A tryptophan on a loop of acireductone dioxygenase from Bacillus mycoides is the landmark of this binding site, which also takes in a helix and neighboring strands. The binder is a 73-residue helical minibinder. All structures and mutation effects here are computed rather than measured.

Target sequence: MAQIRIHEENTRIENEVEVSNFLQGEDVLYEKWNISKLPTHLKENYSLTDENKAEILTLFSKEIADVSERRGYKAYDVVSLSNSTPNLDELLINFQKEHHHTDDEVRFIVSGHGIFAIEGKDGRFFDVELEPGDLISVPENARHYFTLQDDRQVVAIRIFVTTEGWVPIY

Starting binder: MTIVERIKNASKAELREMVAEMKSFEEAMDFVKYAQSELEKNAKTEEELKADFFKGLVLNVILMDYRMMQYLQ

Each design is made from the parent sequence, meaning the best one so far.

## Design 1

If I introduce Q36V and F54V, does predicted binding go down?

Result: Yes, it drops steeply, and the parent sequence stays. In the parent, F54 on binder helix 4 lies against target E51, A54 and E55, while Q36 on helix 3 only grazes target Y76. The variant cannot be placed reliably. Valine may be too small to replace the ring, though neither mutation is tested alone.

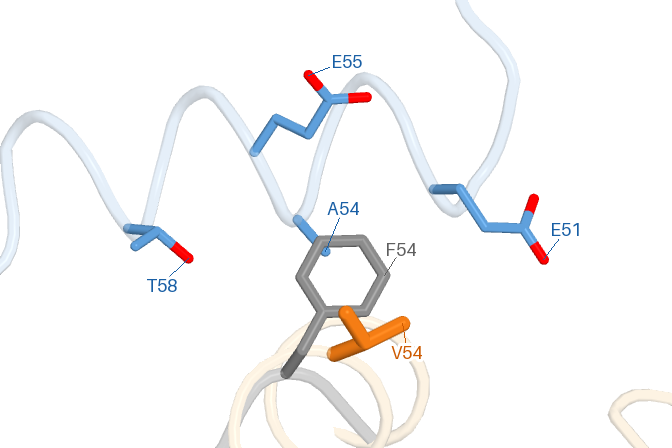
F54V laid onto the parent's pose, with the old side chain gray, the new one orange, and target E51, A54, E55 and T58 blue. In every panel, a dashed line is a polar contact in that particular model; the discussion ignores those that don't recur across predictions.

## Design 2

Rate L57S for predicted binding: helps, hurts, or neutral?

Result: It hurts badly and is discarded. Binder L57, on helix 4, nestles among target A54, L57, T58 and Y76. With serine, no dependable binding mode emerges, suggesting that this parent relies on the leucine's nonpolar bulk.

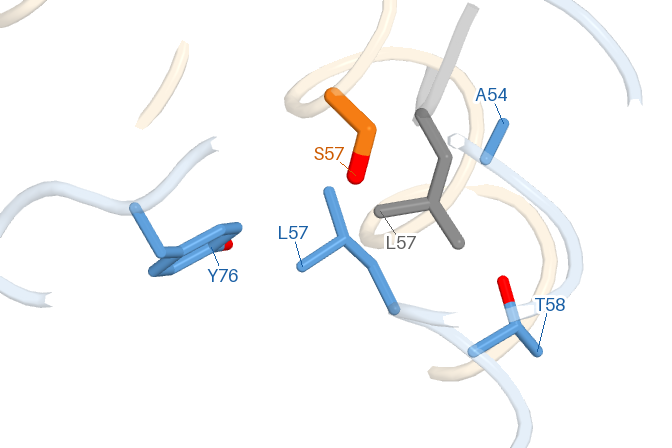
Binder L57S beside target A54, L57, T58 and Y76.

## Design 3

Judge the R67H variant: does modelled binding drop?

Result: No, it climbs, and R67H joins the parent sequence. Binder R67, in a loop, brushes target T163, E164 and W166, whereas histidine makes no lasting contact. The contacts do not explain the gain.

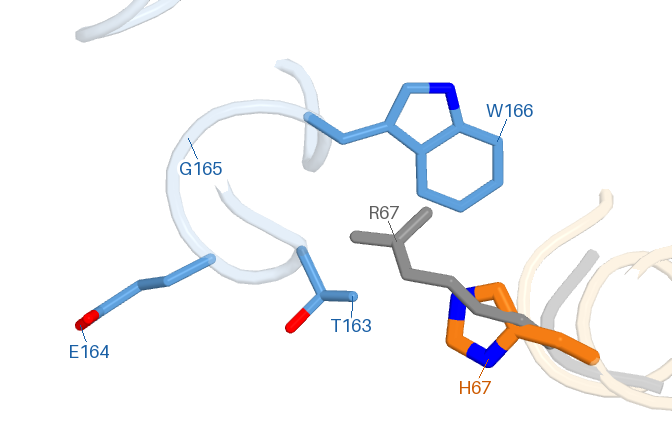
R67H near target T163, E164, G165 and W166.

## Design 4

Is L57S, now alongside H67, predicted to bind more tightly than the parent sequence?

Result: No, far less tightly, so leucine stays. The contacts it made with target A54, L57, T58 and Y76 again give way to an uncertain pose. Histidine in the binder's loop apparently cannot compensate.

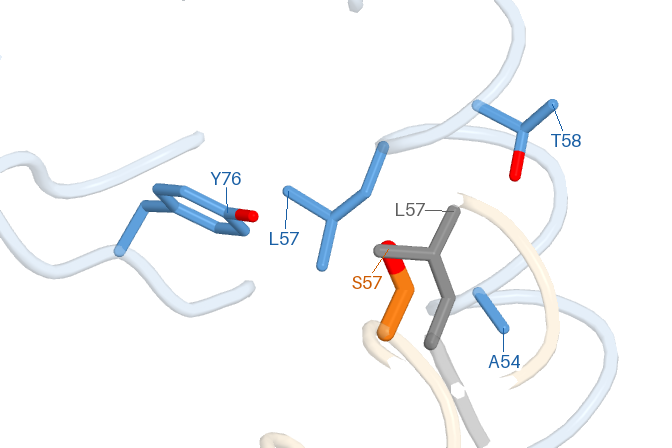
Binder L57S among target A54, L57, T58 and Y76.

## Design 5

With M29Q, F53P and H67R, is computed binding tightened or loosened?

Result: Greatly loosened, by the look of it, and none is kept. In the parent, M29 on helix 3 skims target T163, F53 on helix 4 rests on target S61, and H67 has no regular partner. The variant finds no convincing placement. Proline, which lacks a backbone hydrogen-bond donor, may disrupt helix 4, but its effect is not isolated.

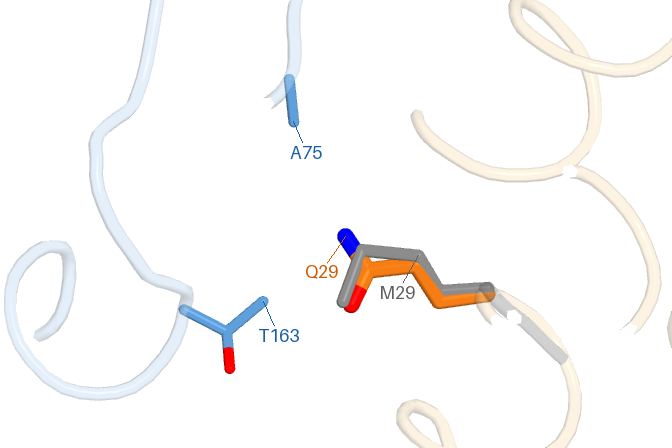
M29Q laid onto the parent's pose, near target A75 and T163.

## Design 6

What do you predict F53I and V58L do to target engagement?

Result: Engagement is predicted to strengthen, and both helix 4 mutations enter the parent sequence. Binder V58 only just reaches target A54, while the longer leucine lies against target D50, E51 and A54. Binder position 53 trades contact with target S61 for a light touch on target T58. Elsewhere, binder V61 gains target A54, and binder M69 and L72 meet target W166. Fuller coverage of the target helix plausibly helps, but the credit belongs to the pair.

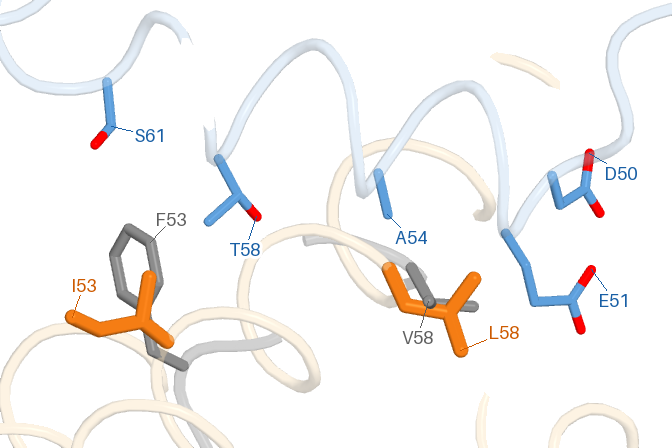
V58L and F53I with target D50, E51, A54, T58 and S61.

## Design 7

If I introduce K12R and L58T, does predicted binding go down?

Result: Yes, sharply, and both are dropped. K12, on binder helix 2, forms salt bridges with target D50 and E51; arginine keeps only the bridge to D50. The smaller, polar threonine at binder position 58 merely grazes target E51 and A54, and binder M69 and L72 lose target W166. Either mutation could weaken the hold on this acidic helix.

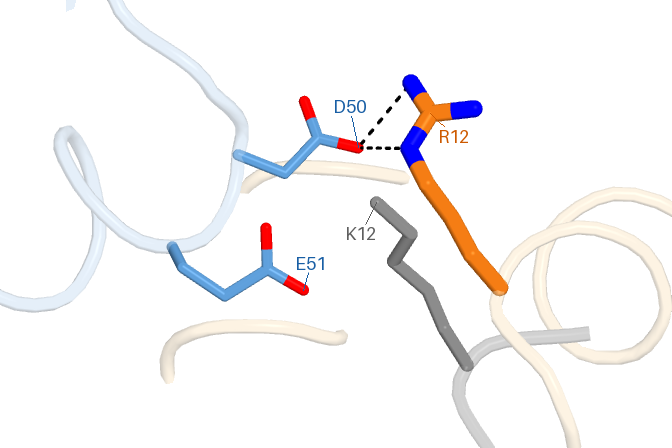
K12R facing target D50 and E51.

## Design 8

Rate K12M with F54L for modelled binding: helps, hurts, or neutral?

Result: The pair hurts severely, and the parent sequence stands. No reliable complex is predicted. Uncharged methionine cannot replace the lysine's salt bridges to target D50 and E51, and leucine offers less surface than phenylalanine to target E51, A54 and E55. Both losses may contribute.

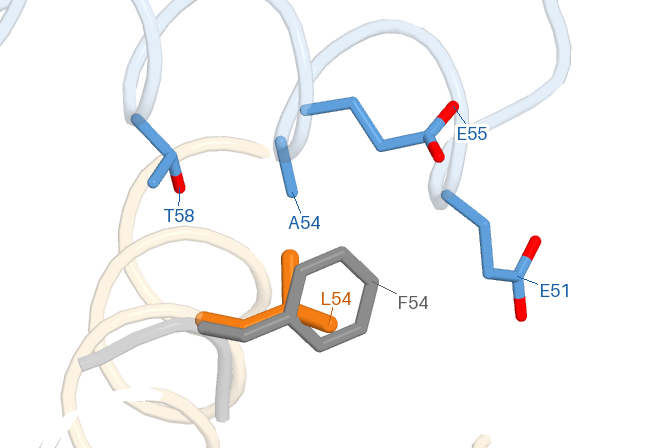
F54L beside target E51, A54, E55 and T58.

## Design 9

Judge the variant with M29H, Q36F and Y71R: does predicted binding drop?

Result: Yes, a long way, so none carries forward. Binder position 29 exchanges a faint touch on target A75 for contact with target T163 and a hydrogen bond to the target K74 backbone. Binder position 36 still only brushes target Y76. In the binder's loop, R71 bonds to the target E164 backbone, where Y71 had no steady partner.

However, binder K33 loses its own bond to the K74 backbone, and binder M64 and M69 leave target W166. The new hydrogen bonds seemingly do not repay these losses.

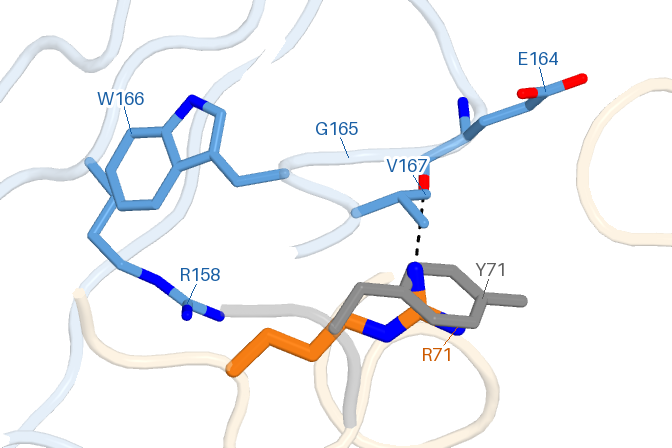
Y71R, with the old binder laid onto the new pose, near target R158, E164 and W166.

## Design 10

Is the variant with K33Y and V61F expected to bind more tightly than the parent sequence?

Result: No, much less tightly, and it is set aside. In the parent, K33 on helix 3 hydrogen-bonds to the target K74 backbone, and V61 on helix 4 fits against target D50, K53 and A54. The variant has no trustworthy pose, perhaps because that bond is lost or because phenylalanine crowds the target helix.

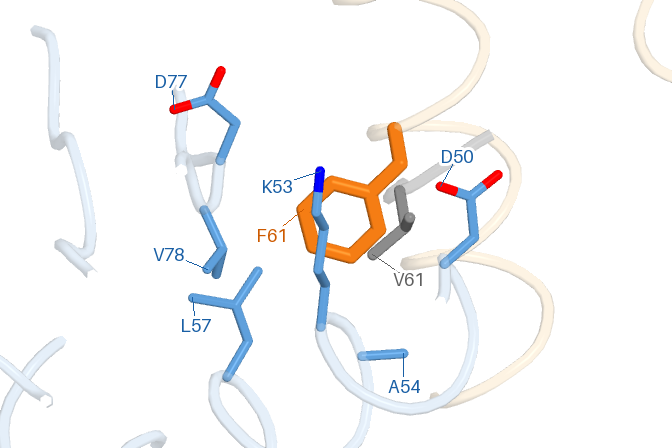
V61F with target D50, K53, A54, L57 and D77.

## Design 11

With V61Y and Q73E, is modelled binding tightened or loosened?

Result: Loosened drastically, it seems, and neither is retained. Binder V61 again gives up its fit against target D50, K53 and A54. The parent's terminal Q73 touches target F95 and H99 and bonds through its backbone to target R107. The variant's placement is uncertain. Position 61 may lack room for a ring, although both aromatic substitutions come with another mutation.

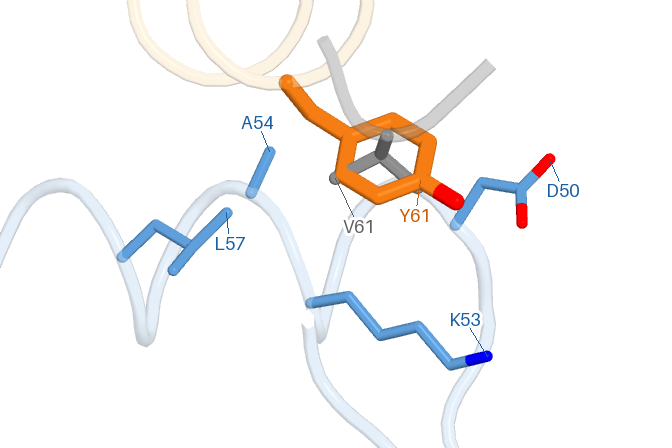
V61Y beside target D50, K53, A54 and L57.

## Design 12

What do you predict L57S does to engagement in a parent carrying I53 and L58?

Result: Predicted engagement strengthens, and S57 joins the parent sequence. Serine gives up contact with target L57 and Y76, keeps target A54 and hydrogen-bonds to target T58. Binder I53 settles against T58 and binder M64 against Y76, although binder K12 and M69 lose packing on target E51 and W166, respectively.

This sequence differs from design 4 only by F53I and V58L. That pair may hold the helix well enough for a small hydrogen-bonding residue to pay off.

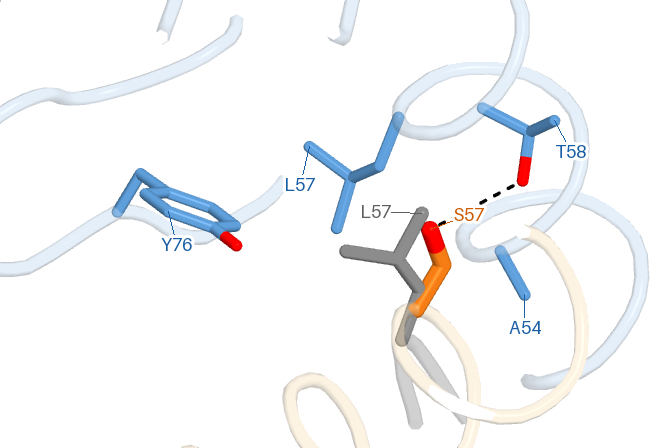
Binder L57S with target A54, L57, T58 and Y76.

## Design 13

If I introduce F54R, N60Y and M64R, all on helix 4, does computed binding go down?

Result: Yes, it plunges, and the parent sequence is unchanged. Binder R54 forms a salt bridge with target E55 and touches T58, but abandons target E51 and A54. Binder Y60 preserves the asparagine's bond to the target Y76 backbone. Binder R64 swaps packing on target Y76, D77 and F160 for a salt bridge to D77 and contact with W166. The whole pose shifts, suggesting that complementary charges do not substitute for the original fit.

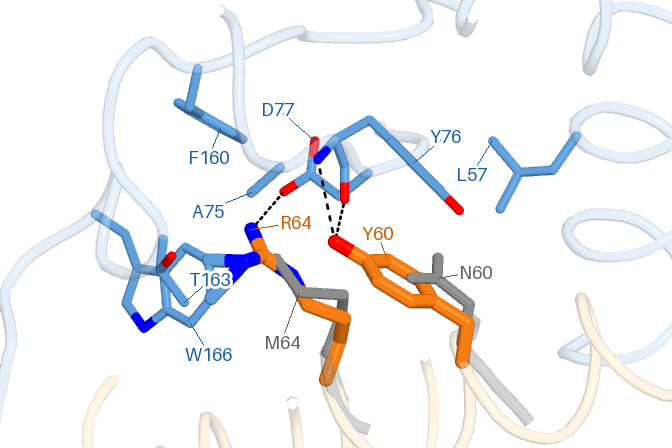
M64R and N60Y near target Y76, D77, F160 and W166.

## Design 14

Rate H67R for predicted binding: helps, hurts, or neutral?

Result: About neutral, so histidine stays. Arginine reaches target W166, where histidine had no stable contact. Meanwhile, binder D65 approaches the like-charged target D50, and binder M29 loses target A75. These effects may cancel.

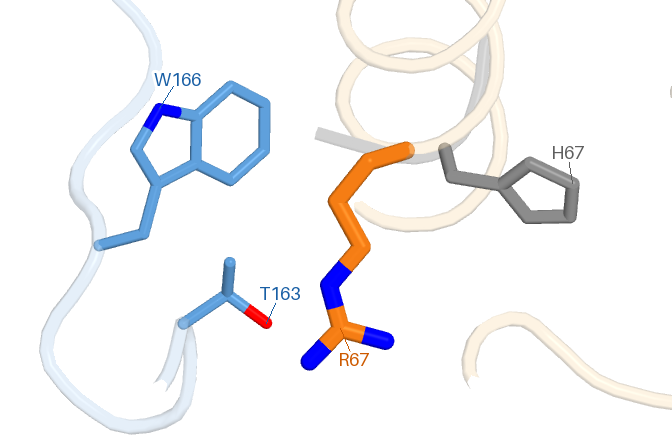
H67R beside target T163 and W166.

## Design 15

Judge the variant with A28K, D52Y and H67R: does modelled binding drop?

Result: No, it climbs, and all three are kept. Binder R67 now hydrogen-bonds to the target T163 backbone, and binder K12 regains packing on target E51. As in design 14, binder D65 nears target D50 and binder M29 leaves target A75.

Binder positions 28 (helix 3) and 52 (helix 4) make no persistent target contact before or after. Since H67R alone is neutral in this parent, one or both probably help indirectly, in a way the contacts do not reveal.

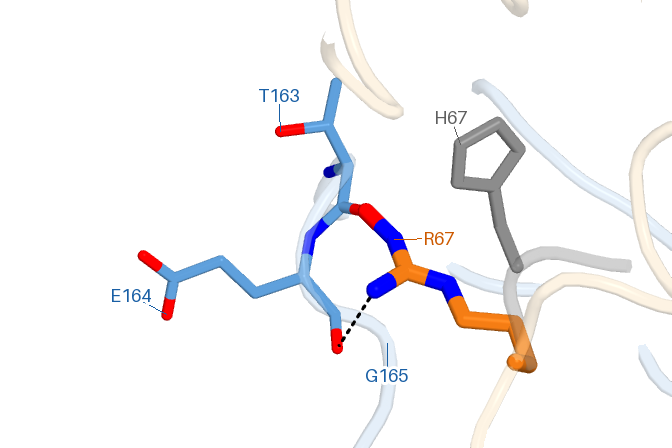
H67R with target T163, E164 and G165.

## The best design

Design 15 is the best overall, with far better predicted binding than the start and a confidently modelled interface. It carries A28K, D52Y, F53I, L57S and V58L, with position 67 back to arginine.

Final binder: MTIVERIKNASKAELREMVAEMKSFEEKMDFVKYAQSELEKNAKTEEELKAYIFKGSLLNVILMDYRMMQYLQ

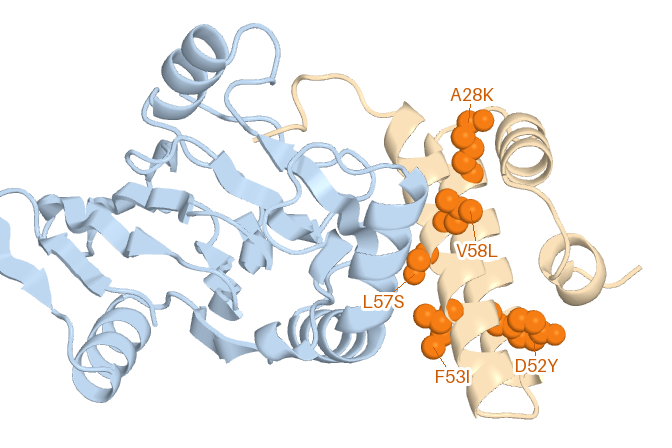
The final complex, with the target pale blue, the binder pale orange and side chains that differ from the start as orange spheres.

## What this target wants

The predictions favor a binder whose helix 4 covers the target helix with nonpolar side chains: aromatic F54, leucine at 58 and compact V61. Serine at 57, bonding to target T58, is favored only once I53 and L58 are present. Around this core, the best design keeps binder K12 paired with target D50 and E51, binder K33 and N60 bonded to the target strand's backbone, and binder M64 against target D77. Binder R67 and Y71 meet the target loop bearing W166, though arginine is not consistently preferred at 67.

The predictions disfavor smaller or charged residues at binder position 54, rings at 61, threonine at 58, proline in helix 4 and replacement of K12. Each of these warnings comes from combined mutations, so the individual blame remains an inference.